Target, a DUF1257 domain-containing protein from Oscillatoriaceae: MSHFSTLRTKITDAEILKTSLRDLGISVKSDADVRGYNGQRVRSDLVAVLEGEYDLGWSRNSDGTYDLIADLWGVAKKHNQTELINAINQKYAVNKTLNEVRRPGLQNANVKLVVQ

Starting antibody Fv (chains H: and L:, each numbered sequentially; unprefixed residues are the target's): VH: DVQLQESGPSLVKPSQTLSLTCSVTGDSIEYNFNSWIRKFPGNRLEYMGYVDFDGDTNYNPSLKSRISITRDTSKNQYYLDLNSVTTEDTATYYCANNLNDYWGQGTLVTVSA VL: DIVLTQSPATLSVTPGNSVSLSCRASQSVGNDLHWYQQKSHESPRLLIKAASELMSGIPSRFSGSGSGTDFTLSINSVETEDFGMYFCQQDLDPLVTFGGGTKLEIK

Folding the sequences together gives this model.
């Protein structure tokens, strides 16, 4: 019996997700297995490697959004999964906004305005 | 700080449905396993089941024909319905997320004619 | 169902002495075994997570050991506030079960 759940997210940018995970001090792997109950594994596009025997994974849908894939019962054994998922989503939203402000064209325009 | 609080009747007649509410503050129930546990006279604990983050349920097989656990994330509440009660259902009922050590204070429900 | 058998059912102890409480599982639960204390008219309190991880705020006189099927909760130099019920619980899979409890009482 699989203990893996799939939860739709609004995440669309894997590089921003990776940055967000690293900002939270979470190890990241690409194209790797998500660890689950009793040695079960599910392949995903991105893996947050957590302390313990369980991970969080994300896989891209055809519409460009990412699904969260995890054995959340297992994750909850060592982590507050609600706090963890909320922290990841909040960091992602902040980093996505910051990334749009830091686009090279906007940065160059700001530098020119300051020169005078 | 997370707090859970049970509410509902303290007295229910046999054959009726026992309905309880768990109100949660200090955290969202959205990603939790939201569970009900009861303690019988004589100190025996029984895990009744949970409702999870996508609305799926897992019930103790001994109760599965009589139990319903549901949630309303907009109110940050989840609920227990136990149908067709008998005097053997007299217990203290706790709402809990036992994976995170959050328990309500418990509410004693007596089933008697 | 995974059955947890706690022994003894009642343990009488003089404060200052040390005790050990046993929990045995009907099949291996790995380290997914937890210990709770419940005093009269209070909710259960998690003492030990994952067989041996002492929870924050719990006195160091409590410790847990074991894995698989045999688990022990130890209380070194029992204090008067330690009297009450002790339950083990397993959460290896979603069908959570509790042991029958050990009552720790003053001798």
């Amino acid at each position: 019996m699989s203990h893996f759940s799939t939860l739709r997210t609004k995440i669309t940018d894997a590089e921003i997700l990776k940055t967000s995970l690293r900002d939270l001090g979470i190890s990241v792997k690409s194209d790797a297995d998500v660890r689950g109950y009793n040695g079960q594994r599910v392949r995903s596009d991105l893996v947050a490697v957590l302390e313990g025997e369980y991970d969080l994974g994300w896989s891209r849908n055809s519409d460009g959004t990412y699904d969260l894939i995890a054995d959340l019962w297992g994750v909850a054994k060592k982590h507050n999964q609600t706090e963890l998922i909320n922290a990841i989503n909040q960091k992602y939203a902040v980093n996505k906004t910051l990334n749009e402000v830091r686009r090279p064209g906007l940065q160059n325009a700001n530098v020119k305005l300051v020169v005078q | 700080d997370v707090q859970l609080q049970e509410s509902g009747p303290s007295l229910v007649k046999p054959s009726q449905t026992l309905s309880l509410t768990c109100s949660v503050t200090g955290d969202s129930i959205e990603y939790n396993f939201n569970s009900w546990i009861r303690k019988f006279p004589g100190n025996r604990l029984e895990y009744m089941g949970y409702v999870d983050f996508d609305g799926d349920t897992n019930y103790n097989p001994s109760l599965k024909s009589r139990i319903s656990i549901t949630r309303d994330t907009s109110k940050n509440q989840y609920y227990l319905d136990l149908n067709s009660v008998t005097t053997e259902d007299t217990a203290t009922y706790y709402c809990a997320n036992n994976l995170n050590d959050y328990w309500g204070q418990g509410t004693l429900v007596t089933v008697s004619a | 169902d995974i059955v947890l058998t706690q022994s003894p059912a009642t343990l009488s102890v003089t404060p200052g002495n040390s005790v050990s409480l046993s929990c045995r599982a009907s099949q291996s639960v790995g380290n997914d075994l937890h210990w709770y204390q419940q005093k009269s008219h209070e909710s259960p309190r998690l003492l030990i997570k994952a067989a041996s991880e002492l929870m924050s705020g719990i006195p160091s006189r409590f410790s847990g050991s074991g894995s698989g099927t045999d688990f022990t909760l130890s209380i070194n130099s029992v204090e008067t506030e330690d009297f009450g019920m002790y339950f083990c619980q397993q959460d290896l899979d979603p069908l959570v079960t509790f042991g029958g409890g050990t009552k720790l009482e003053i001798k």

All structures and binding outcomes here are computed predictions, not measurements.

## Mutant 1

What do L:Leu92→His and L:Asp93→Asn do in CDR-L3?

Result: Predicted binding is essentially unchanged, so the starting design remains the baseline. L:His92 keeps the backbone hydrogen bond to Lys77, which needs no particular side chain, but loses leucine's packing against Tyr37. Position L:93 stays marginal.

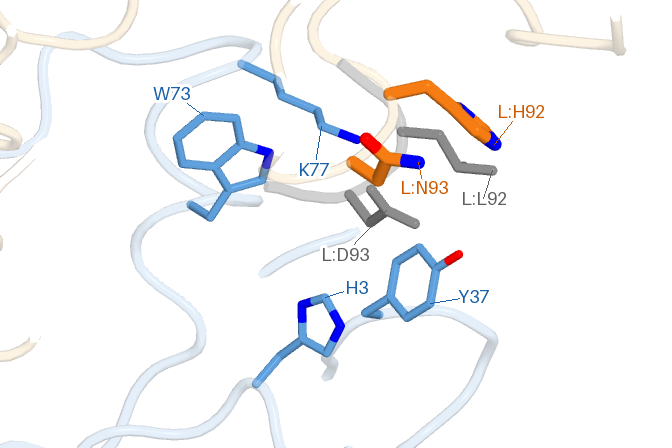
L:Leu92→His and L:Asp93→Asn near Tyr37, Trp73 and Lys77, with old side chains gray, new ones orange and target residues blue. These views use one predicted model apiece and draw its polar contacts as dashes; the text counts only contacts that most of the models share.

## Mutant 2

How does H:Phe53→Gln in CDR-H2 fare with L:Lys49→Tyr in the framework?

Result: The pair is predicted to impair binding and is dropped. No reliable pose emerges. H:Phe53 rests against Ser5, Leu7 and Leu72, a largely hydrophobic patch that polar glutamine may suit poorly. Replacing L:Lys49, which hydrogen-bonds to Lys77's backbone, could also matter.

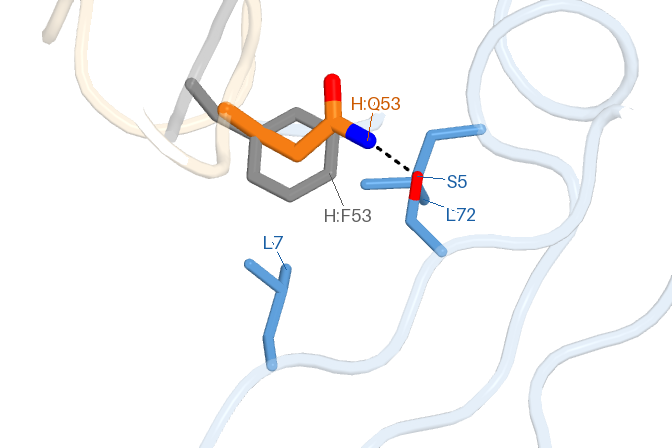
H:Phe53→Gln beside Ser5, Leu7 and Leu72.

## Mutant 3

What if H:Tyr31→Thr in CDR-H1 accompanies L:Asp93→Asn?

Result: These mutations are predicted to impair binding, and the baseline stands. The pose is uncertain, but threonine is probably too short to cover Leu7, Thr82 and Ile85 as tyrosine does. L:Asn93 was tolerated in mutant 1, which suggests, without proving, that H:31 is responsible.

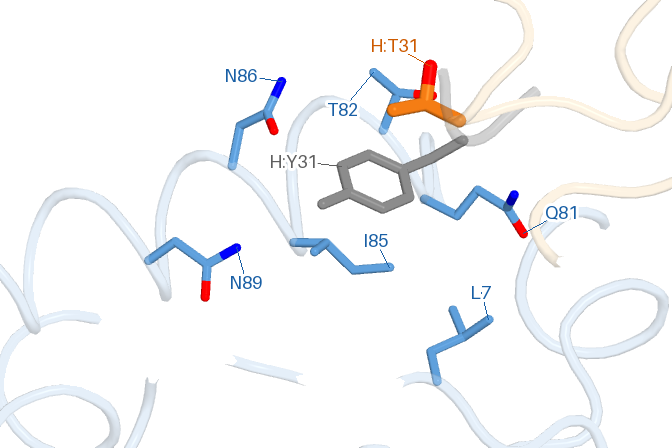
H:Tyr31→Thr near Leu7, Thr82 and Ile85.

## Mutant 4

What follows from H:Phe53→Val and CDR-L3's L:Val96→Ile?

Result: Together they are predicted to improve binding greatly and become the baseline. H:Val53 holds Leu7 and Leu72 but leaves Ser5, which now hydrogen-bonds to H:Asp54. L:Ile96 still meets Trp73, with a larger side chain. H:Asn32 gains a hydrogen bond to Gln81, while L:Asp91 and L:Leu92 lose theirs to Lys77. A snugger hydrophobic fit is plausible, though these exchanges hardly explain so large a gain.

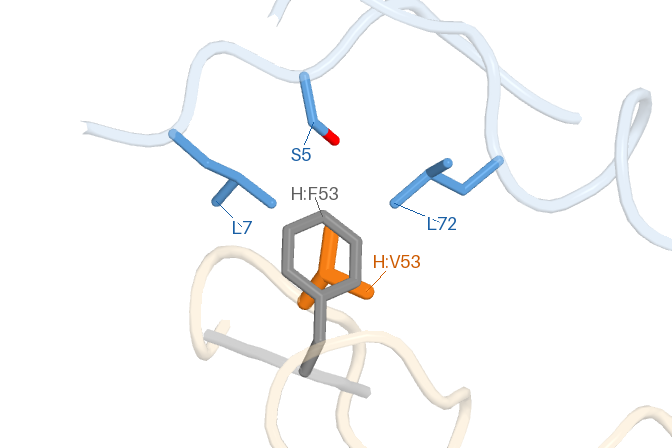
H:Phe53→Val beside Ser5, Leu7 and Leu72.

## Mutant 5

How does CDR-H1 take H:Tyr31→Trp and H:Phe33→Met?

Result: The combination is predicted to impair binding severely and is discarded. Tryptophan keeps tyrosine's contacts and reaches Leu68, and methionine still lies against Leu72 and Trp73. However, L:Ile96 loses Trp73 and H:Asn32 loses Gln81. Added bulk or a missing aromatic ring may disturb the neighboring fit.

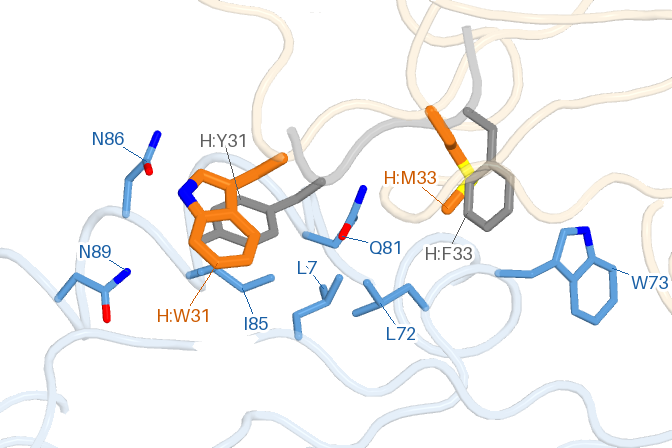
H:Tyr31→Trp and H:Phe33→Met among Leu7, Leu72, Trp73 and Ile85.

## Mutant 6

What about H:Tyr31→Arg with L:Leu92→Thr?

Result: This mutant is predicted to impair binding sharply and is set aside. It yields no trustworthy pose. L:Leu92 only grazes the target in this baseline, so the likelier problem is arginine's charge beside hydrophobic Leu7 and Ile85.

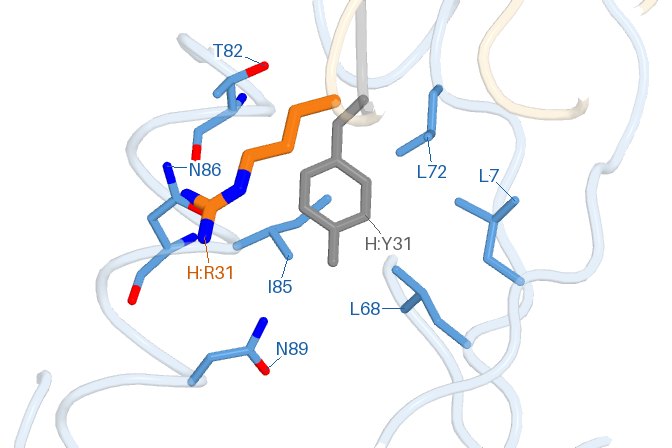
H:Tyr31→Arg, overlaid on the baseline pose, near Leu7, Thr82 and Ile85.

## Mutant 7

What is the effect of L:Asp32→Tyr in CDR-L1 plus L:Asp93→Glu?

Result: The two are predicted to impair binding, so neither is kept. Tyrosine packs against Lys77 but cannot form aspartate's salt bridge, and L:Glu93 remains peripheral. Lys77 appears to prefer an opposite charge to a ring.

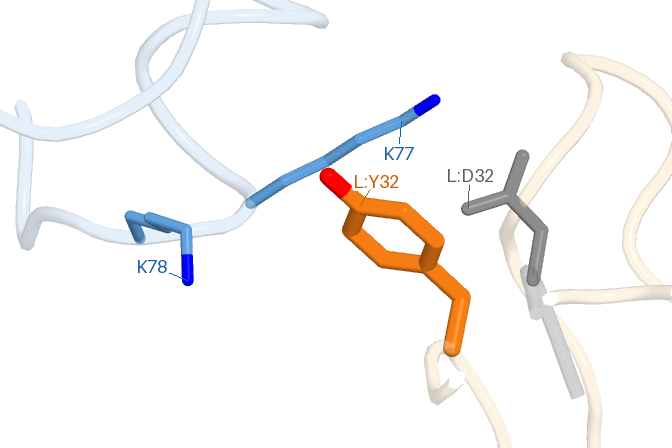
L:Asp32→Tyr beside Lys77 and Lys78.

## Mutant 8

What happens with H:Tyr50→Met in CDR-H2 and H:Tyr102→Asn in CDR-H3?

Result: Predicted binding holds about level, and the baseline is retained. Methionine takes over tyrosine's contact with Trp73, suggesting that a nonaromatic hydrophobic side chain can serve here. H:Tyr102 only brushes Asn80 and Glu83, so asparagine gives up little.

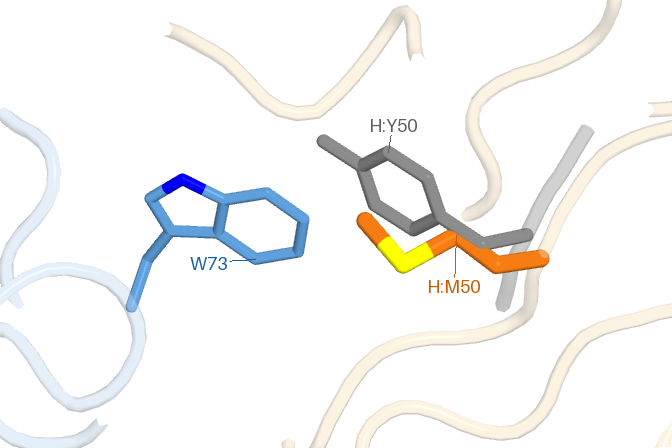
H:Tyr50→Met beside Trp73.

## Mutant 9

How do H:Ser28→Gly in CDR-H1 and L:Asp32→Pro fare?

Result: They are predicted to impair binding heavily and go no further. The pose cannot be placed with confidence. H:Ser28 has only a glancing contact with Thr82, whereas proline removes the charge that pairs with Lys77. Either mutation could also alter its loop's shape.

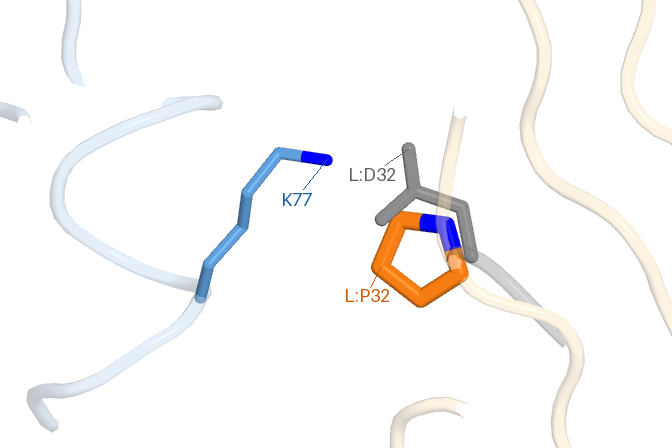
L:Asp32→Pro, overlaid on the baseline pose, beside Lys77.

## Mutant 10

What comes of H:Asp54→Asn in CDR-H2 with L:Asp91→Asn and L:Pro94→Leu in CDR-L3?

Result: The trio is predicted to improve binding and forms the new baseline. H:Asn54 keeps the hydrogen bond to Ser5 and adds one to Thr6's backbone; unlike aspartate, its side chain can donate such bonds. L:Asn91 preserves its backbone bond to Trp73. L:Leu94 packs against His3 and Trp73, whereas proline met Met1. H:Tyr31 also gains a hydrogen bond to Asn89. Each mutation's share is unknown.

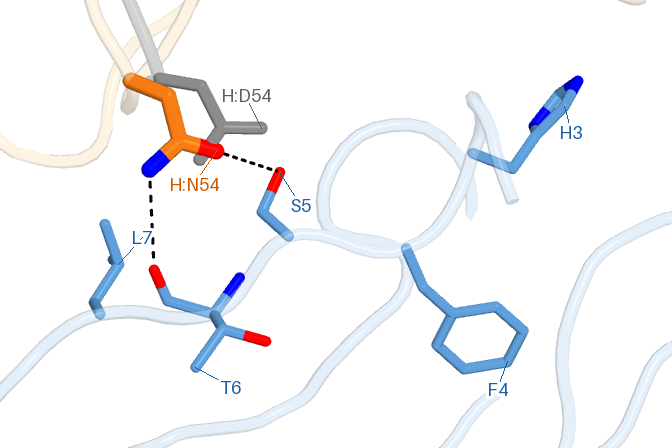
H:Asp54→Asn beside Ser5 and Thr6.

## Mutant 11

What do H:Asp101→Thr in CDR-H3 and L:Leu95→Met in CDR-L3 do?

Result: The pair is predicted to improve binding, and both join the baseline. Direct contacts do not explain this: H:101 has no lasting contact, and L:95 only skims Trp73, before and after. Nearby, H:Asn98 now packs against Asn80 and H:Leu99 against Lys77, so CDR-H3 may settle more favorably.

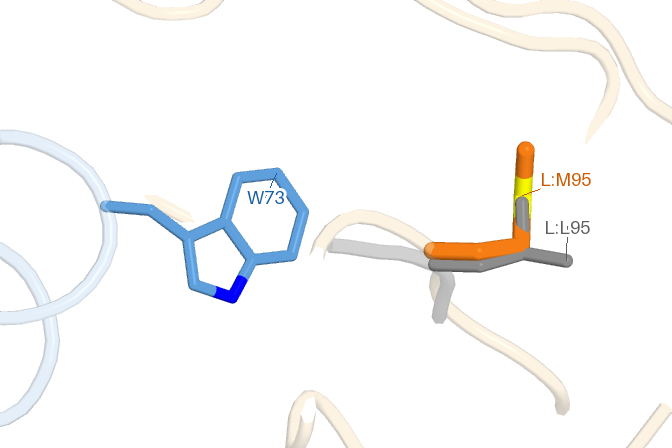
L:Leu95→Met near Trp73.

## Mutant 12

What if H:Val53→Pro joins L:Asn91→Asp and L:Asp93→Asn?

Result: This set is predicted to impair binding, leaving the baseline in place. Proline retains Leu7 and Leu72, and L:Asp91 still hydrogen-bonds to Trp73. By now, though, L:Asp93 hydrogen-bonds to His3 and packs against Tyr37, and asparagine keeps neither interaction. L:Leu92 also loses its bond to Lys77. A mutation tolerated earlier may cost more once its position is engaged.

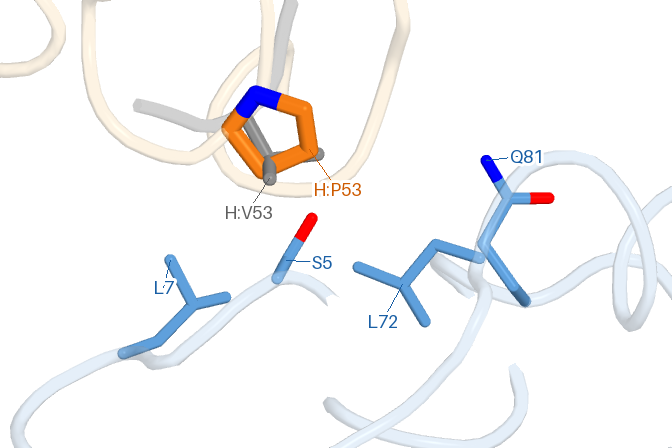
H:Val53→Pro beside Leu7 and Leu72.

## Mutant 13

How do H:Phe33→Arg, H:Asn58→Arg and H:Leu99→Met, spanning the heavy-chain CDRs, work together?

Result: They are predicted to impair binding drastically, and none is adopted. No dependable pose is found. In the baseline, H:Phe33 covers Leu72 and Trp73, H:Asn58 meets Met1, and H:Leu99 lies against Trp73, Ala76 and Lys77. Burying arginine against such hydrophobic surfaces is a plausible cause.

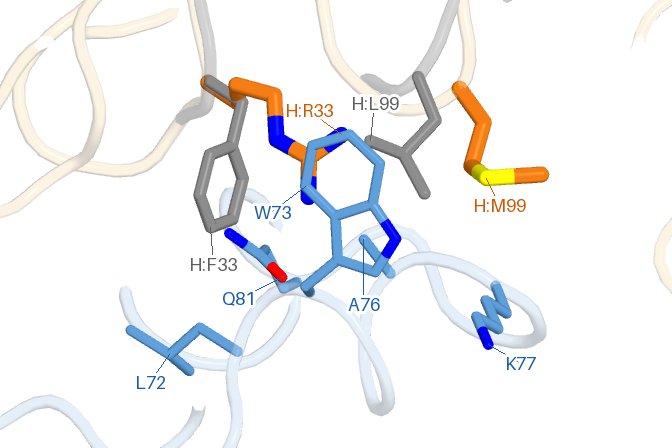
H:Leu99→Met and H:Phe33→Arg, overlaid on the baseline pose, near Leu72, Trp73 and Ala76.

## Mutant 14

What is the effect of H:Ser28→Glu with L:Leu92→Met?

Result: These are predicted to impair binding markedly and are not carried forward. Glutamate packs against Thr82 and hydrogen-bonds to Asn86, while methionine keeps Tyr37 but loses the backbone bond to Lys77. The pose shifts, separating H:Phe33 from Leu72 and breaking H:Asn32's bond to Thr82. New edge contacts seem to come at the center's expense.

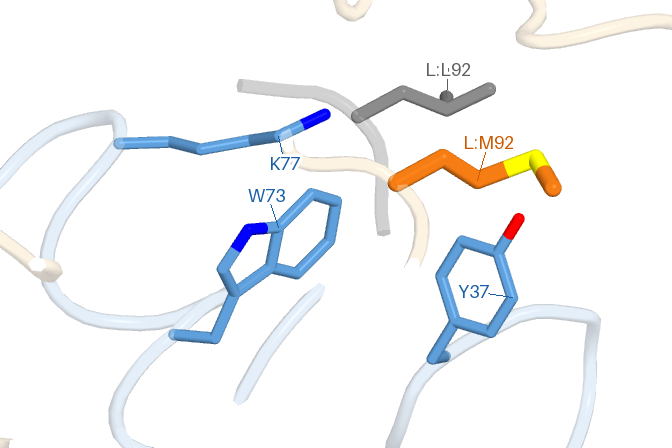
L:Leu92→Met near Tyr37, Trp73 and Lys77.

## Mutant 15

What happens with L:Glu53→Ile in CDR-L2 and L:Asp93→Leu?

Result: The mutations are predicted to impair binding strongly, so the baseline stays. Isoleucine forfeits the salt bridge to Lys78, and leucine loses His3 and Tyr37. H:Leu99 and L:Asp32 also stop packing against Lys77. Hydrophobic side chains apparently cannot replace these acids' polar pairings.

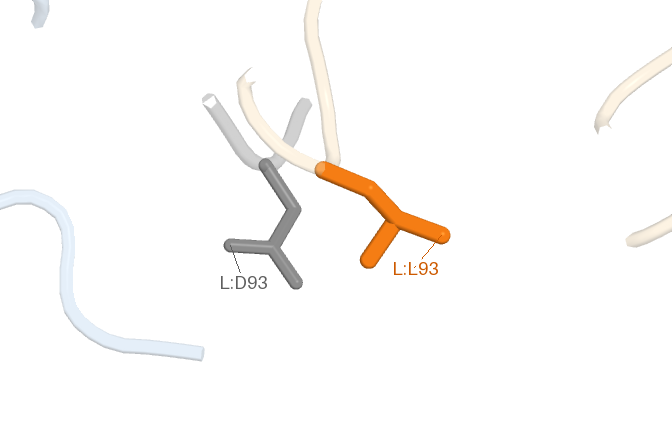
L:Asp93→Leu, with the baseline binder overlaid on the mutant's pose and no target residue close enough to draw.

## What the target wants

The best design is mutant 11: VH: DVQLQESGPSLVKPSQTLSLTCSVTGDSIEYNFNSWIRKFPGNRLEYMGYVDVNGDTNYNPSLKSRISITRDTSKNQYYLDLNSVTTEDTATYYCANNLNTYWGQGTLVTVSA VL: DIVLTQSPATLSVTPGNSVSLSCRASQSVGNDLHWYQQKSHESPRLLIKAASELMSGIPSRFSGSGSGTDFTLSINSVETEDFGMYFCQQNLDLMITFGGGTKLEIK

It carries H:Phe53→Val, H:Asp54→Asn, H:Asp101→Thr, L:Asp91→Asn, L:Pro94→Leu, L:Leu95→Met and L:Val96→Ile. Its interface is confidently modelled, and it is predicted to bind far better than the start.

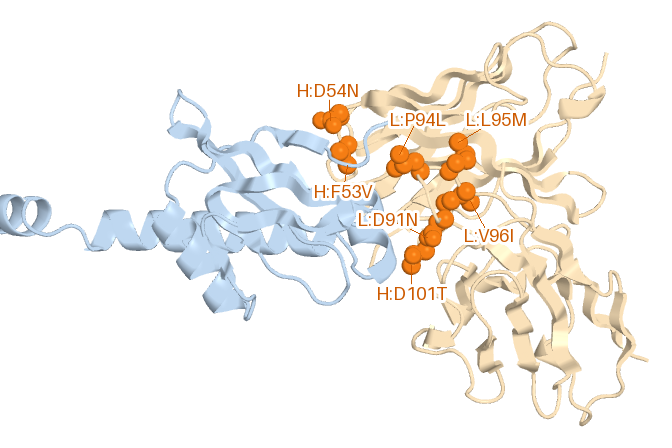
The final complex, with the target pale blue, the binder pale orange and mutated side chains as orange spheres.

Because the mutations came in groups, preferences at single positions are inferences. The predictions favor a hydrophobic enclosure for Trp73, built from H:Phe33, H:Tyr50 (or methionine), H:Leu99, L:Leu94 and L:Ile96, with a backbone hydrogen bond from L:Asn91. Leu7 and Leu72 suit a compact hydrophobic residue such as H:Val53, while tyrosine at H:31 covers Leu7, Thr82 and Ile85 and hydrogen-bonds to Asn89.

Around this core, the predictions favor acids at L:32 and L:53 for Lys77 and Lys78, aspartate at L:93 for His3, and asparagines at H:32 and H:54 for Thr82 and Thr6's backbone. They argue against placing charge on the hydrophobic patches, shrinking or enlarging H:Tyr31, removing the acids that face the lysines, and adding edge contacts that displace the core.